# Mutational study of a minibinder against a Balneolaceae response regulator

The target was a response regulator from Balneolaceae.

Target sequence: MEIFIVEDDRVLQLMLKKMVERLGHHVSGTAINGSEATKEIITSTPDLLLMDIQLKDDIDGIQVVESVKKELDIPVIYITGNSDFKFQERANSFGYIDYLIKPISFETLTKSISKVNGIG

Starting binder sequence: MKDYEILEKLIEELRTRSKYNLRYEIEEDDGDYYLVIYLDPDDPDRSFRISAKNGGDVKSNKGLELNDYEEAIVSEAIDIALDFFEENQ

Here is the predicted structure of the unmutated complex.
């Protein structure tokens, strides 16, 4: 799969990239803010989004997914530090494969990604 | 094996395998142990952390931006840590 990663912590972004590559997938791109993410996702049309909600600019990850879903039907896995149900409710209105709370492990990410095609 | 002992072994892996000669510390916060890796010996804020919990979770200081040299250091350390945690599960 071609996977796009949106994460504003550069060290965590690198770790996610390494984990994805160890699973035999390719990272099509990365972004640290919502406006850059929206533009690059639509241009590159990845197979899966790994999406943080709290980003550096005024656009959160849920708004990115809302904008992307107007153009493309791409599955989303959220990876967030916030367990607030209000964010999860907002995210659910646009659909997602999984909603993961940081910190995450390689095992947790592996299981979540395996849900995308129903191949476990 | 306790989290502290796991991180001591990870430091030995880093010292053996890394092509960089970095400073490492083990810190405790709220009963959790993490390895601190310093990217600049003169600036302790230029550092990131690897937790023994959850198979080696990482985090950095808020707002940390990496130059190309530091990115290579972080990338190598993450590869060594992922190998280590896979081997010691």
């Amino acid at each position: 799969m071609e996977i796009f990663i949106v994460e504003d912590d550069r060290v965590l972004q690198l770790m996610l990239k390494k984990m994805v590559e160890r699973l035999g997938h390719h990272v099509s791109g990365t972004a640290i803010n919502g406006s850059e993410a929206t533009k690059e996702i639509i241009t590159s049309t990845p197979d899966l989004l790994l999406m943080d909600i709290q980003l550096k600019d005024d656009i959160d990850g849920i708004q990115v997914v809302e904008s992307v879903k107007k153009e493309l039907d791409i599955p989303v896995i959220y990876i967030t530090g916030n367990s607030d149900f209000k964010f999860q409710e907002r995210a659910n209105s646009f659909g997602y494969i999984d909603y993961l709370i940081k910190p995450i492990s390689f095992e947790t990410l592996t299981k979540s990604i395996s849900k995308v095609n129903g191949i476990g | 094996m306790k989290d502290y002992e796991i991180l001591e072994k990870l430091i030995e892996e880093l010292r053996t395998r890394s092509k960089y000669n970095l400073r490492y510390e083990i810190e405790e916060d709220d009963g959790d142990y993490y390895l601190v890796i310093y990217l600049d010996p003169d600036d302790p804020d230029r550092s990131f952390r690897i937790s023994a919990k959850n198979g080696g979770d990482v985090k950095s200081n808020k707002g940390l931006e990496l130059n190309d040299y530091e990115e290579a250091i972080v990338s190598e350390a993450i590869d060594i840590a992922l190998d280590f945690f896979e081997e010691n599960q």

All structures and binding outcomes described here were predicted by computer, not measured.

## The binder loop and target Pro103

The first candidate was Phe48Arg/Asp57Glu/Asp83Trp. Originally, binder Phe48 lay against target Val11, Asp57 against Pro103, and Asp83 formed a salt bridge with Arg22. The variant was predicted to bind far less tightly, and the start remained the working design. No reliable complex emerged, leaving the cause uncertain, although a charge beside nonpolar Val11 was plausibly costly.

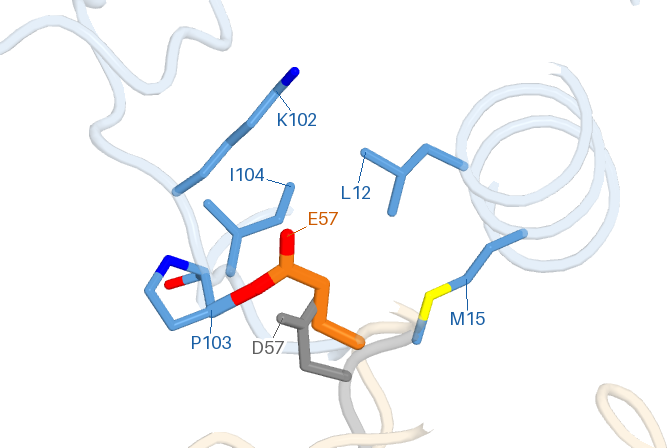
Asp57Glu near target Leu12, Met15 and Pro103, with the old side chain gray, the new one orange and target residues blue. These views use one predicted model apiece and draw its polar contacts as dashes; the description keeps to bonds found in a majority of the models.

Asn54Tyr/Asp57Tyr/Val58Ala altered one binder loop, where Asn54 grazed target residues Pro103 to Phe106, Asp57 met Pro103, and Val58 touched Val11, Leu12 and Met15. The predicted effect was to strengthen binding, and this became the working design. Tyr54 rested on target Pro103 and Ile104, Tyr57 spanned Leu12, Met15, Lys102, Pro103 and Ile104, and Ala58 kept only Met15. Aromatic rings probably covered this largely nonpolar patch better than small polar groups, though no mutation was isolated.

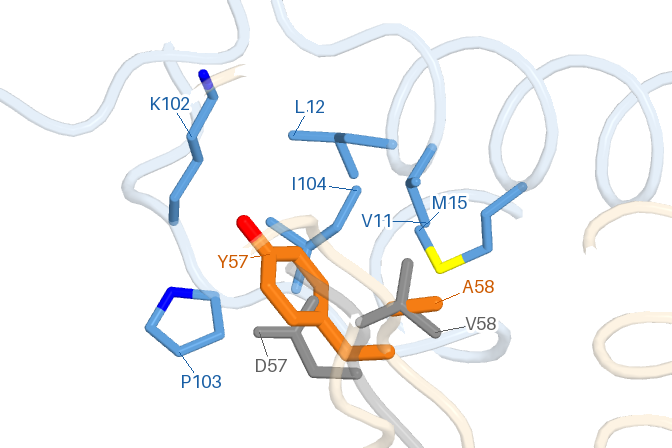
Asp57Tyr and Val58Ala beside target Val11, Leu12, Met15, Pro103 and Ile104.

Tyr57Lys/Ile78Val/Asp79Glu changed that tyrosine and two residues of the binder's second helix: Ile78, against target Leu14, Met15 and Lys18, and Asp79, paired with Lys18 and Arg22. Afterwards, the modelled binder held on far more loosely than the working design. It shifted position, Lys57 only brushed target Lys102, and Val78 lost Leu14. Since Glu79 kept its salt bridges, losing the ring seemed the likeliest cause.

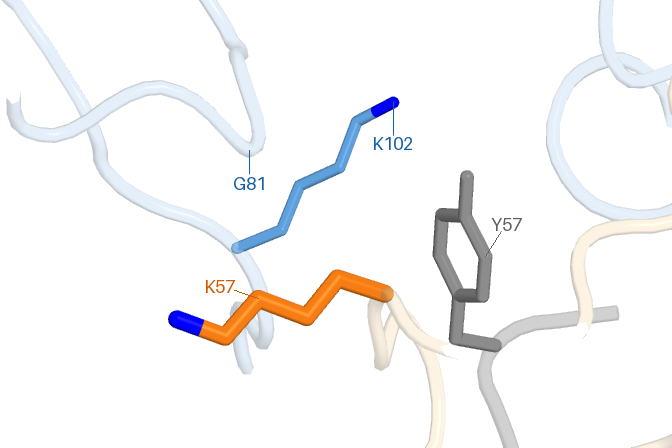
Tyr57Lys near target Gly81 and Lys102, with the old binder laid onto the new pose.

Tyr54Asn/Tyr57Asp/Ile78Leu reverted both tyrosines covering the target's Pro103 patch and varied the helix contact with Leu14, Met15 and Lys18. Binding was expected to decrease. Asn54 and Asp57 made hydrogen bonds with target Ser105 and Ile104, respectively, and Leu78 added Val11, but position 57 lost Leu12 and Met15. Polar bonds apparently did not replace nonpolar coverage.

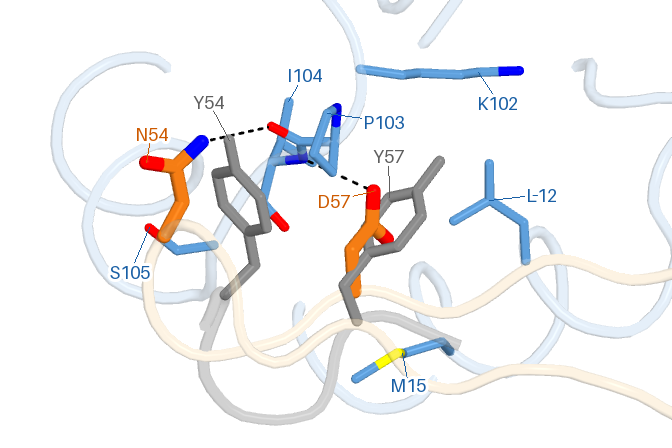
Tyr57Asp and Tyr54Asn beside target Leu12, Met15, Pro103, Ile104 and Ser105.

## The target helix from Arg10 to Met15

In Gly56Phe/Leu64Tyr/Leu66Val, binder Gly56 had skimmed target Met15, while Leu64 lay marginally, and Leu66 firmly, against Arg10. The variant was predicted to bind less tightly. Phe56 reached target Met15 and Met19, Val66 retained Arg10, and Tyr64 made no lasting contact. These contacts did not explain the decline; the loop may have needed glycine's flexibility.

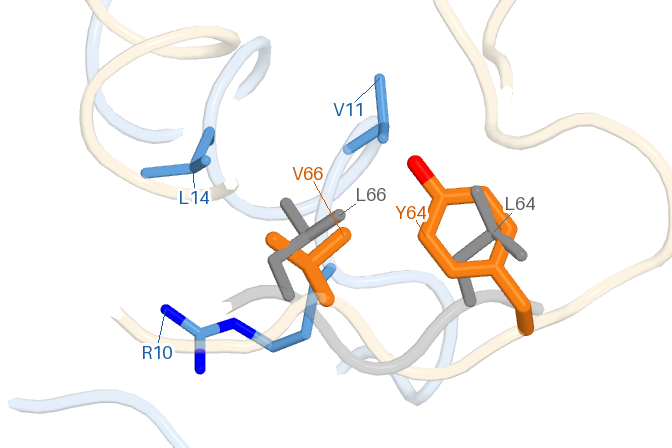
Leu66Val and Leu64Tyr near target Arg10, Val11 and Leu14.

Tyr57Phe/Ala58Gly/Leu64Ile removed the hydroxyl from the binder ring covering target Leu12 and Met15, removed the methyl against Met15, and reshaped the leucine near Arg10. The computed effect was to reduce binding. Phe57 gained target Leu16 and Met19 but lost Lys102, Ile64 reached Val11, and Gly58 scarcely touched anything. Binder Ser60 also lost its backbone hydrogen bond to target Asp9, suggesting a differently seated loop.

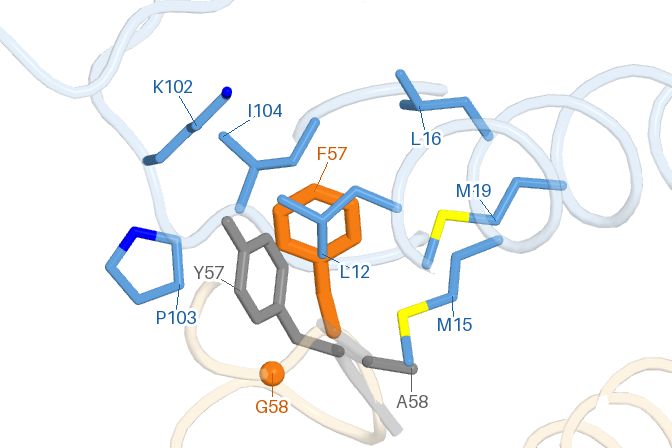
Tyr57Phe and Ala58Gly beside target Leu12, Met15, Leu16, Met19 and Lys102.

Phe48Leu/Leu64Val/Glu71Val altered the binder's contact with target Val11, its slight contact with Arg10, and a glutamate that paired with Arg10 and touched Leu14. The modelled binder then held on about as tightly, and the working design stayed. Leu48 still covered target Val11, whereas Val64 and Val71 contributed little. The Arg10 salt bridge therefore appeared dispensable.

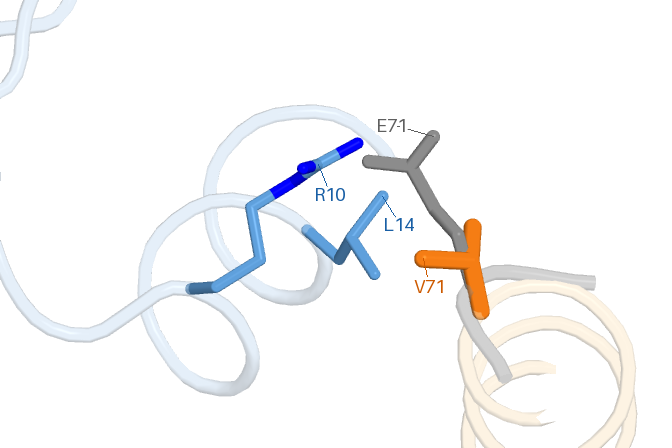
Glu71Val beside target Arg10 and Leu14.

Gly56Leu/Ala58Val/Val74Ile enlarged two small binder residues near target Met15 and a valine against Val11 and Leu14. Binding was expected to weaken. Leu56 made only glancing contacts, Val58 added target Val11, and Ile74 kept its partners. However, binder Tyr57 lost target Ile104 and Asp79 its salt bridge to Arg22, so the extra bulk perhaps disturbed the fit.

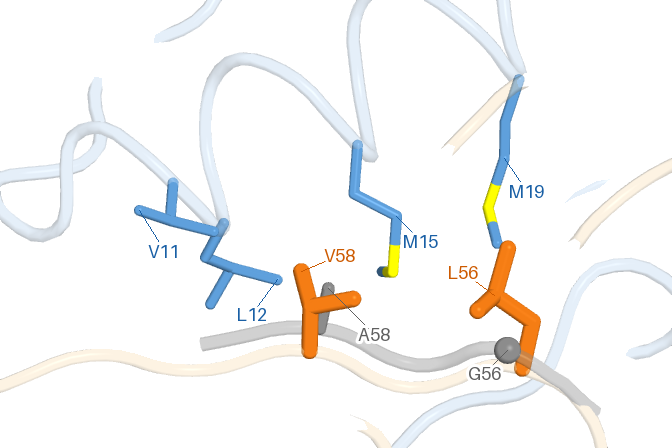
Ala58Val and Gly56Leu near target Val11, Leu12, Met15 and Met19.

Phe48Lys/Leu66Ile/Val74Glu replaced binder residues lying against target Val11, against Arg10, and against Val11 and Leu14, respectively. The variant was predicted to bind far less tightly. No trustworthy pose was obtained, but burying charges against nonpolar Val11 and Leu14 would plausibly carry a heavy penalty.

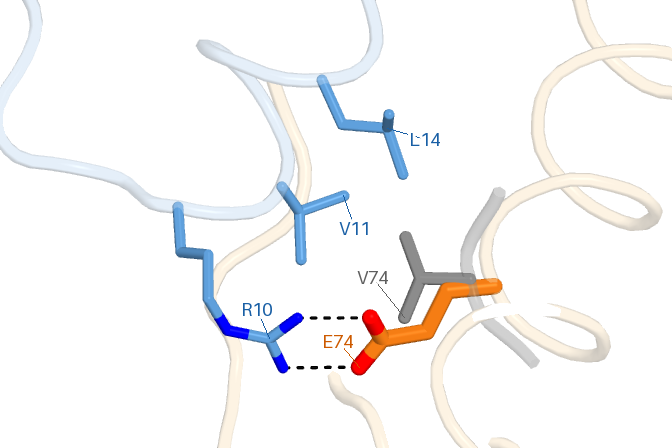
Val74Glu near target Arg10, Val11 and Leu14.

## The polar rim and neighboring residues

In Gly63Ser/Glu71Thr/Asp83Gln, binder Gly63 had brushed target Lys56, while Glu71 and Asp83 had paired with Arg10 and Arg22. The predicted effect was to leave binding about level, and nothing was retained. Ser63 stayed peripheral and Thr71 still touched target Leu14. Both salt bridges disappeared, as did that between binder Asp79 and target Arg22, perhaps at little cost because water competes for exposed charges.

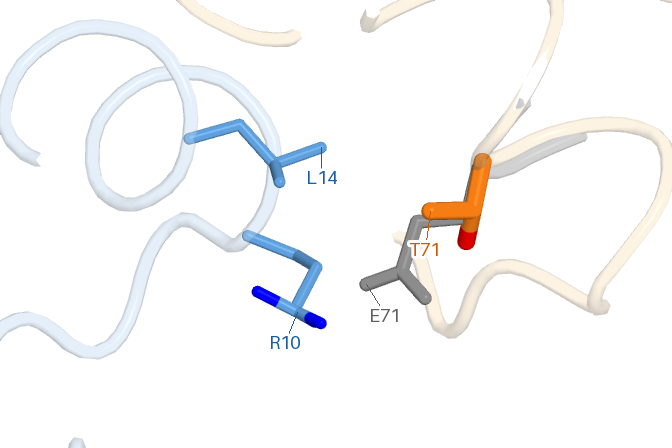
Glu71Thr beside target Arg10 and Leu14.

Ala58Arg/Lys59Gln/Glu86Lys changed the binder alanine against target Met15, a lysine grazing Asp9, Val11 and Leu12, and a glutamate paired with Arg22. The modelled binder then held on more loosely. None of the new residues kept a stable contact. Binder Leu64 gained backbone hydrogen bonds to target Asp9 and Arg10, but Ser60 released Asp9 and Tyr57 left Ile104. Arginine probably did not fit the alanine's nonpolar site.

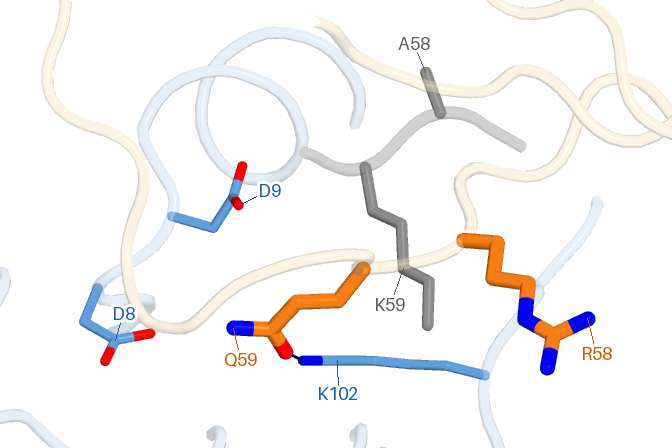
Ala58Arg and Lys59Gln near target Asp8, Asp9 and Lys102, with the old binder laid onto the new pose.

Lys59Ala/Ile78Val/Leu82Phe trimmed that marginal binder lysine and the isoleucine against target Leu14, Met15 and Lys18, and enlarged the leucine against Met19 and Arg22. Binding was expected to stay level, and the working design was kept. Ala59 remained marginal and Val78 lost target Leu14, while Phe82 added Met15, Lys18 and Phe106. Gains and losses may have cancelled.

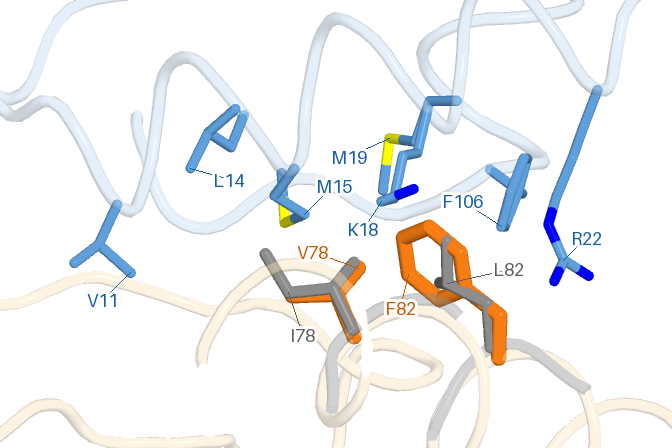
Leu82Phe and Ile78Val beside target Leu14, Met15, Lys18, Met19, Arg22 and Phe106.

Tyr54Phe/Glu71Asp/Asp79Ala varied the binder ring against target Pro103 and Ile104, and the acids paired with Arg10 and with Lys18 and Arg22. The variant was predicted to bind about as tightly and was not adopted. Phe54 kept target Pro103 and Asp71 kept Arg10, but Ala79 lost its salt bridges and binder Ser75 its hydrogen bond to Lys18. Again, the rim's polar contacts seemed to matter little.

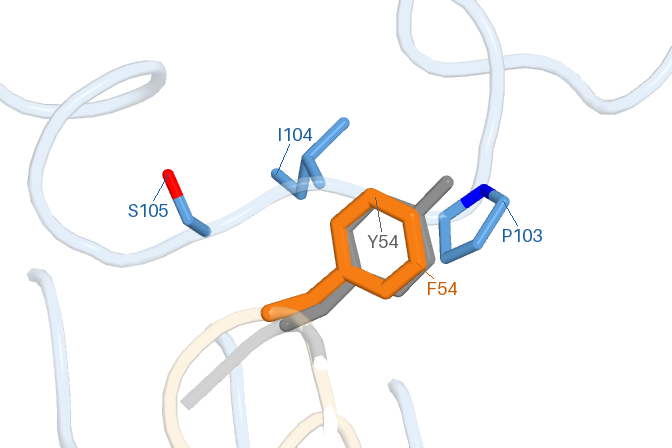
Tyr54Phe beside target Pro103, Ile104 and Ser105.

## The binder's first helix and loop

Ile6Leu/Leu10Phe/Lys59Arg changed two residues of the binder's first helix, neither in lasting contact with the target, and the lysine grazing target Asp9, Val11 and Leu12. The computed effect was to improve binding, and this became the working design. Leu6 and Phe10 stayed off the interface, and Arg59 remained marginal. Binder Tyr54 gained target Ser105, while Glu86 lost Arg22. These contacts did not explain the gain, which may have reflected better internal packing.

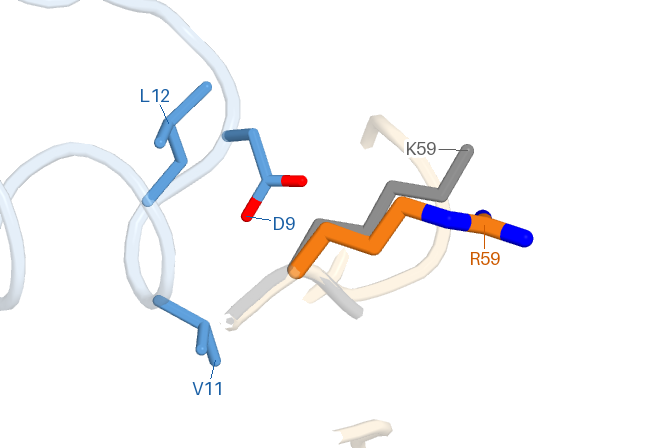
Lys59Arg near target Asp9, Val11 and Leu12.

Tyr57Ile/Arg59Lys/Asp79Trp replaced the binder ring covering target Leu12, Met15, Pro103 and Ile104, reverted the marginal arginine, and removed the acid paired with Lys18 and Arg22. The modelled binder then held on far more loosely. Ile57 reached only target Ile104, Lys59 stayed peripheral, and Trp79 merely brushed Arg22. Hydrophobicity without a ring's reach seemed insufficient at 57, though tryptophan may also have contributed.

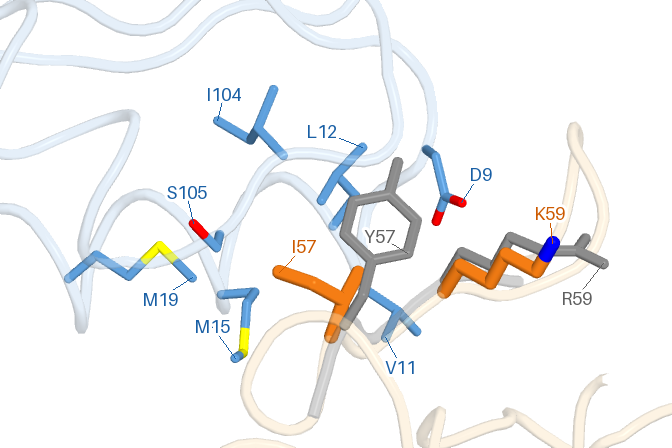
Tyr57Ile and Arg59Lys near target Asp9, Leu12, Met15 and Ile104.

Tyr57Lys/Ala58Lys/Asp83Met changed both binder loop residues lying against target Met15, and an acid paired with Arg22. Binding was expected to fall sharply. None of the replacements made lasting contact, the binder shifted, and its Ser60 lost target Val11 and the backbone bond to Asp9. Adjacent positive charges were probably incompatible with this nonpolar patch.

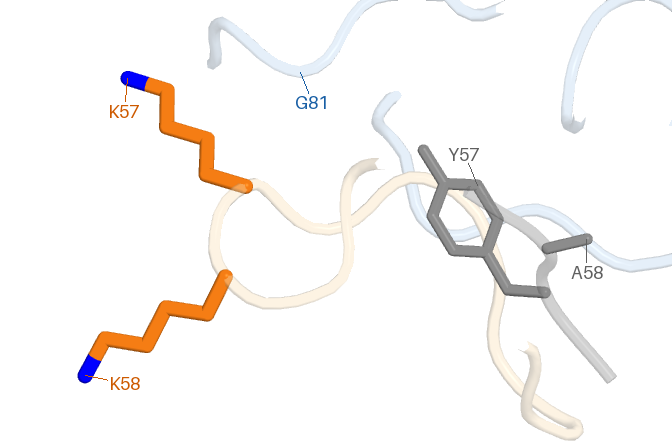
Tyr57Lys and Ala58Lys with target Gly81, the old binder laid onto the new pose.

## The binder's second helix and target Lys18

In Gly63Lys/Ile78Met/Leu82Ile, binder Gly63 had skimmed target Lys56, Ile78 had met Leu14, Met15 and Lys18, and Leu82 had met Met19 and Arg22. The variant was predicted to bind less tightly. Lys63 paired with target Asp8 and Ile82 added Lys18, but Met78 lost Leu14 and binder Asp79 released Arg22. Similar losses had been tolerated earlier, so the contacts left the cause unclear.

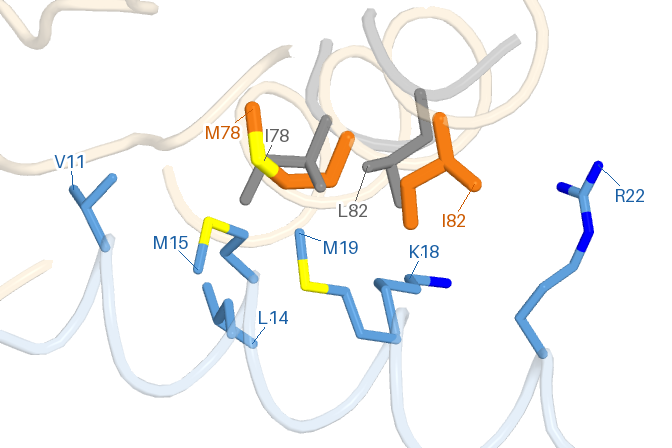
Leu82Ile and Ile78Met beside target Leu14, Met15, Lys18, Met19 and Arg22.

Arg49Tyr/Ser75Glu/Ile78Leu changed a binder strand residue outside the interface, a serine hydrogen-bonded to target Lys18, and the isoleucine against Leu14, Met15 and Lys18. The predicted effect was to leave binding much as it was, and nothing was carried forward. Tyr49 remained uninvolved, Leu78 preserved the same contacts, and Glu75 touched target Leu14 and paired with Lys18. The added salt bridge apparently offered little.

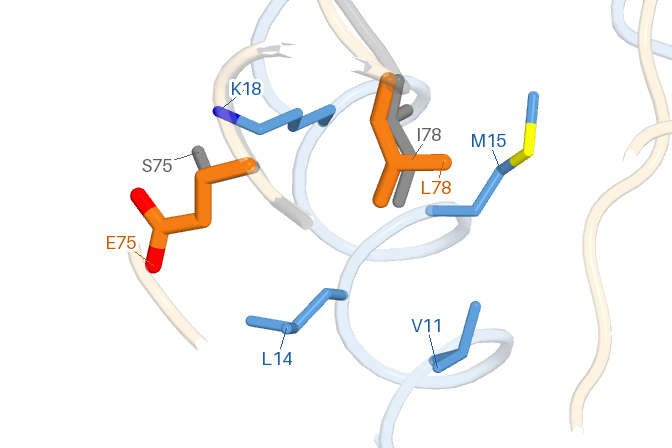
Ile78Leu and Ser75Glu beside target Val11, Leu14, Met15 and Lys18.

In Ser60Gly/Ser75Glu/Ala81Ser, binder Ser60 had bonded to target Asp9 and touched Val11, Ser75 had bonded to Lys18, and Ala81 had no stable partner. The modelled binder held on about as tightly, and the working design stayed. Gly60 kept only the backbone bond to target Asp9, Glu75 lay against Leu14 and Lys18 without a salt bridge, and Ser81 remained uninvolved. The serine side chain at 60 thus seemed expendable.

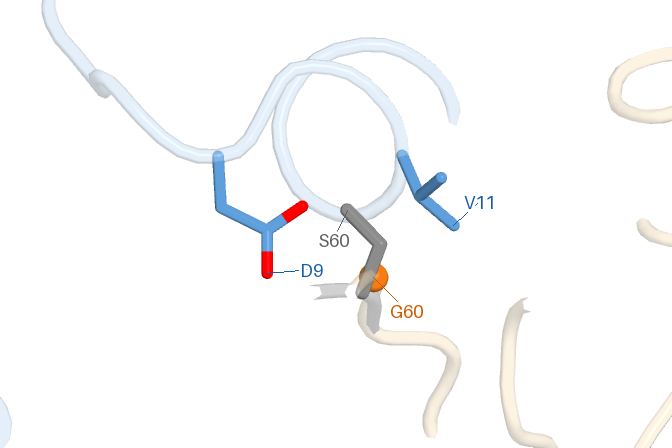
Ser60Gly beside target Asp9 and Val11.

## Requirements of the target surface

The best design carried Ile6Leu/Leu10Phe/Asn54Tyr/Asp57Tyr/Val58Ala/Lys59Arg. It was predicted to bind far better than the start, with a confidently modelled interface.

Final binder sequence: MKDYELLEKFIEELRTRSKYNLRYEIEEDDGDYYLVIYLDPDDPDRSFRISAKYGGYARSNKGLELNDYEEAIVSEAIDIALDFFEENQ

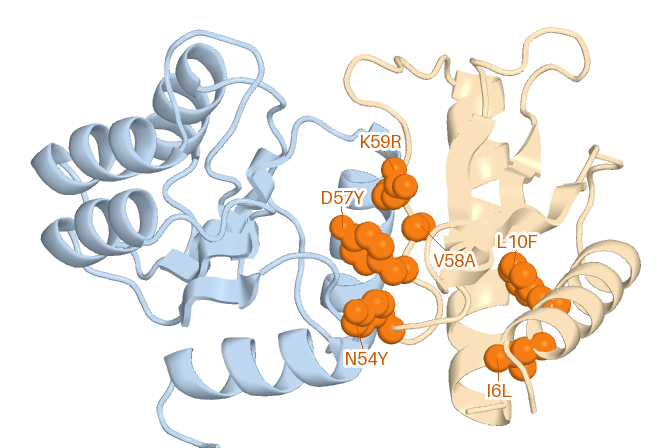
The final complex, with the target pale blue, the binder pale orange and side chains differing from the start as orange spheres.

The predictions favored nonpolar coverage of target Val11, Leu12, Leu14, Met15, Met19, Pro103 and Ile104, although mutations always came in groups and individual roles were inferred. Binder position 57 appeared central: every candidate that replaced its tyrosine fared worse. The preferred loop also had an aromatic ring at 54, glycine at 56, alanine at 58, and a backbone hydrogen bond from 60 to target Asp9. Elsewhere on the binder, the models favored phenylalanine or leucine at 48 and 82, leucine at 66, valine at 74, and isoleucine or a similar branched residue at 78.

Salt bridges to target Arg10, Lys18 and Arg22 were largely interchangeable or dispensable. The predictions argued against charges at binder positions 48, 57, 58 and 74, and against added bulk at 56 and 58.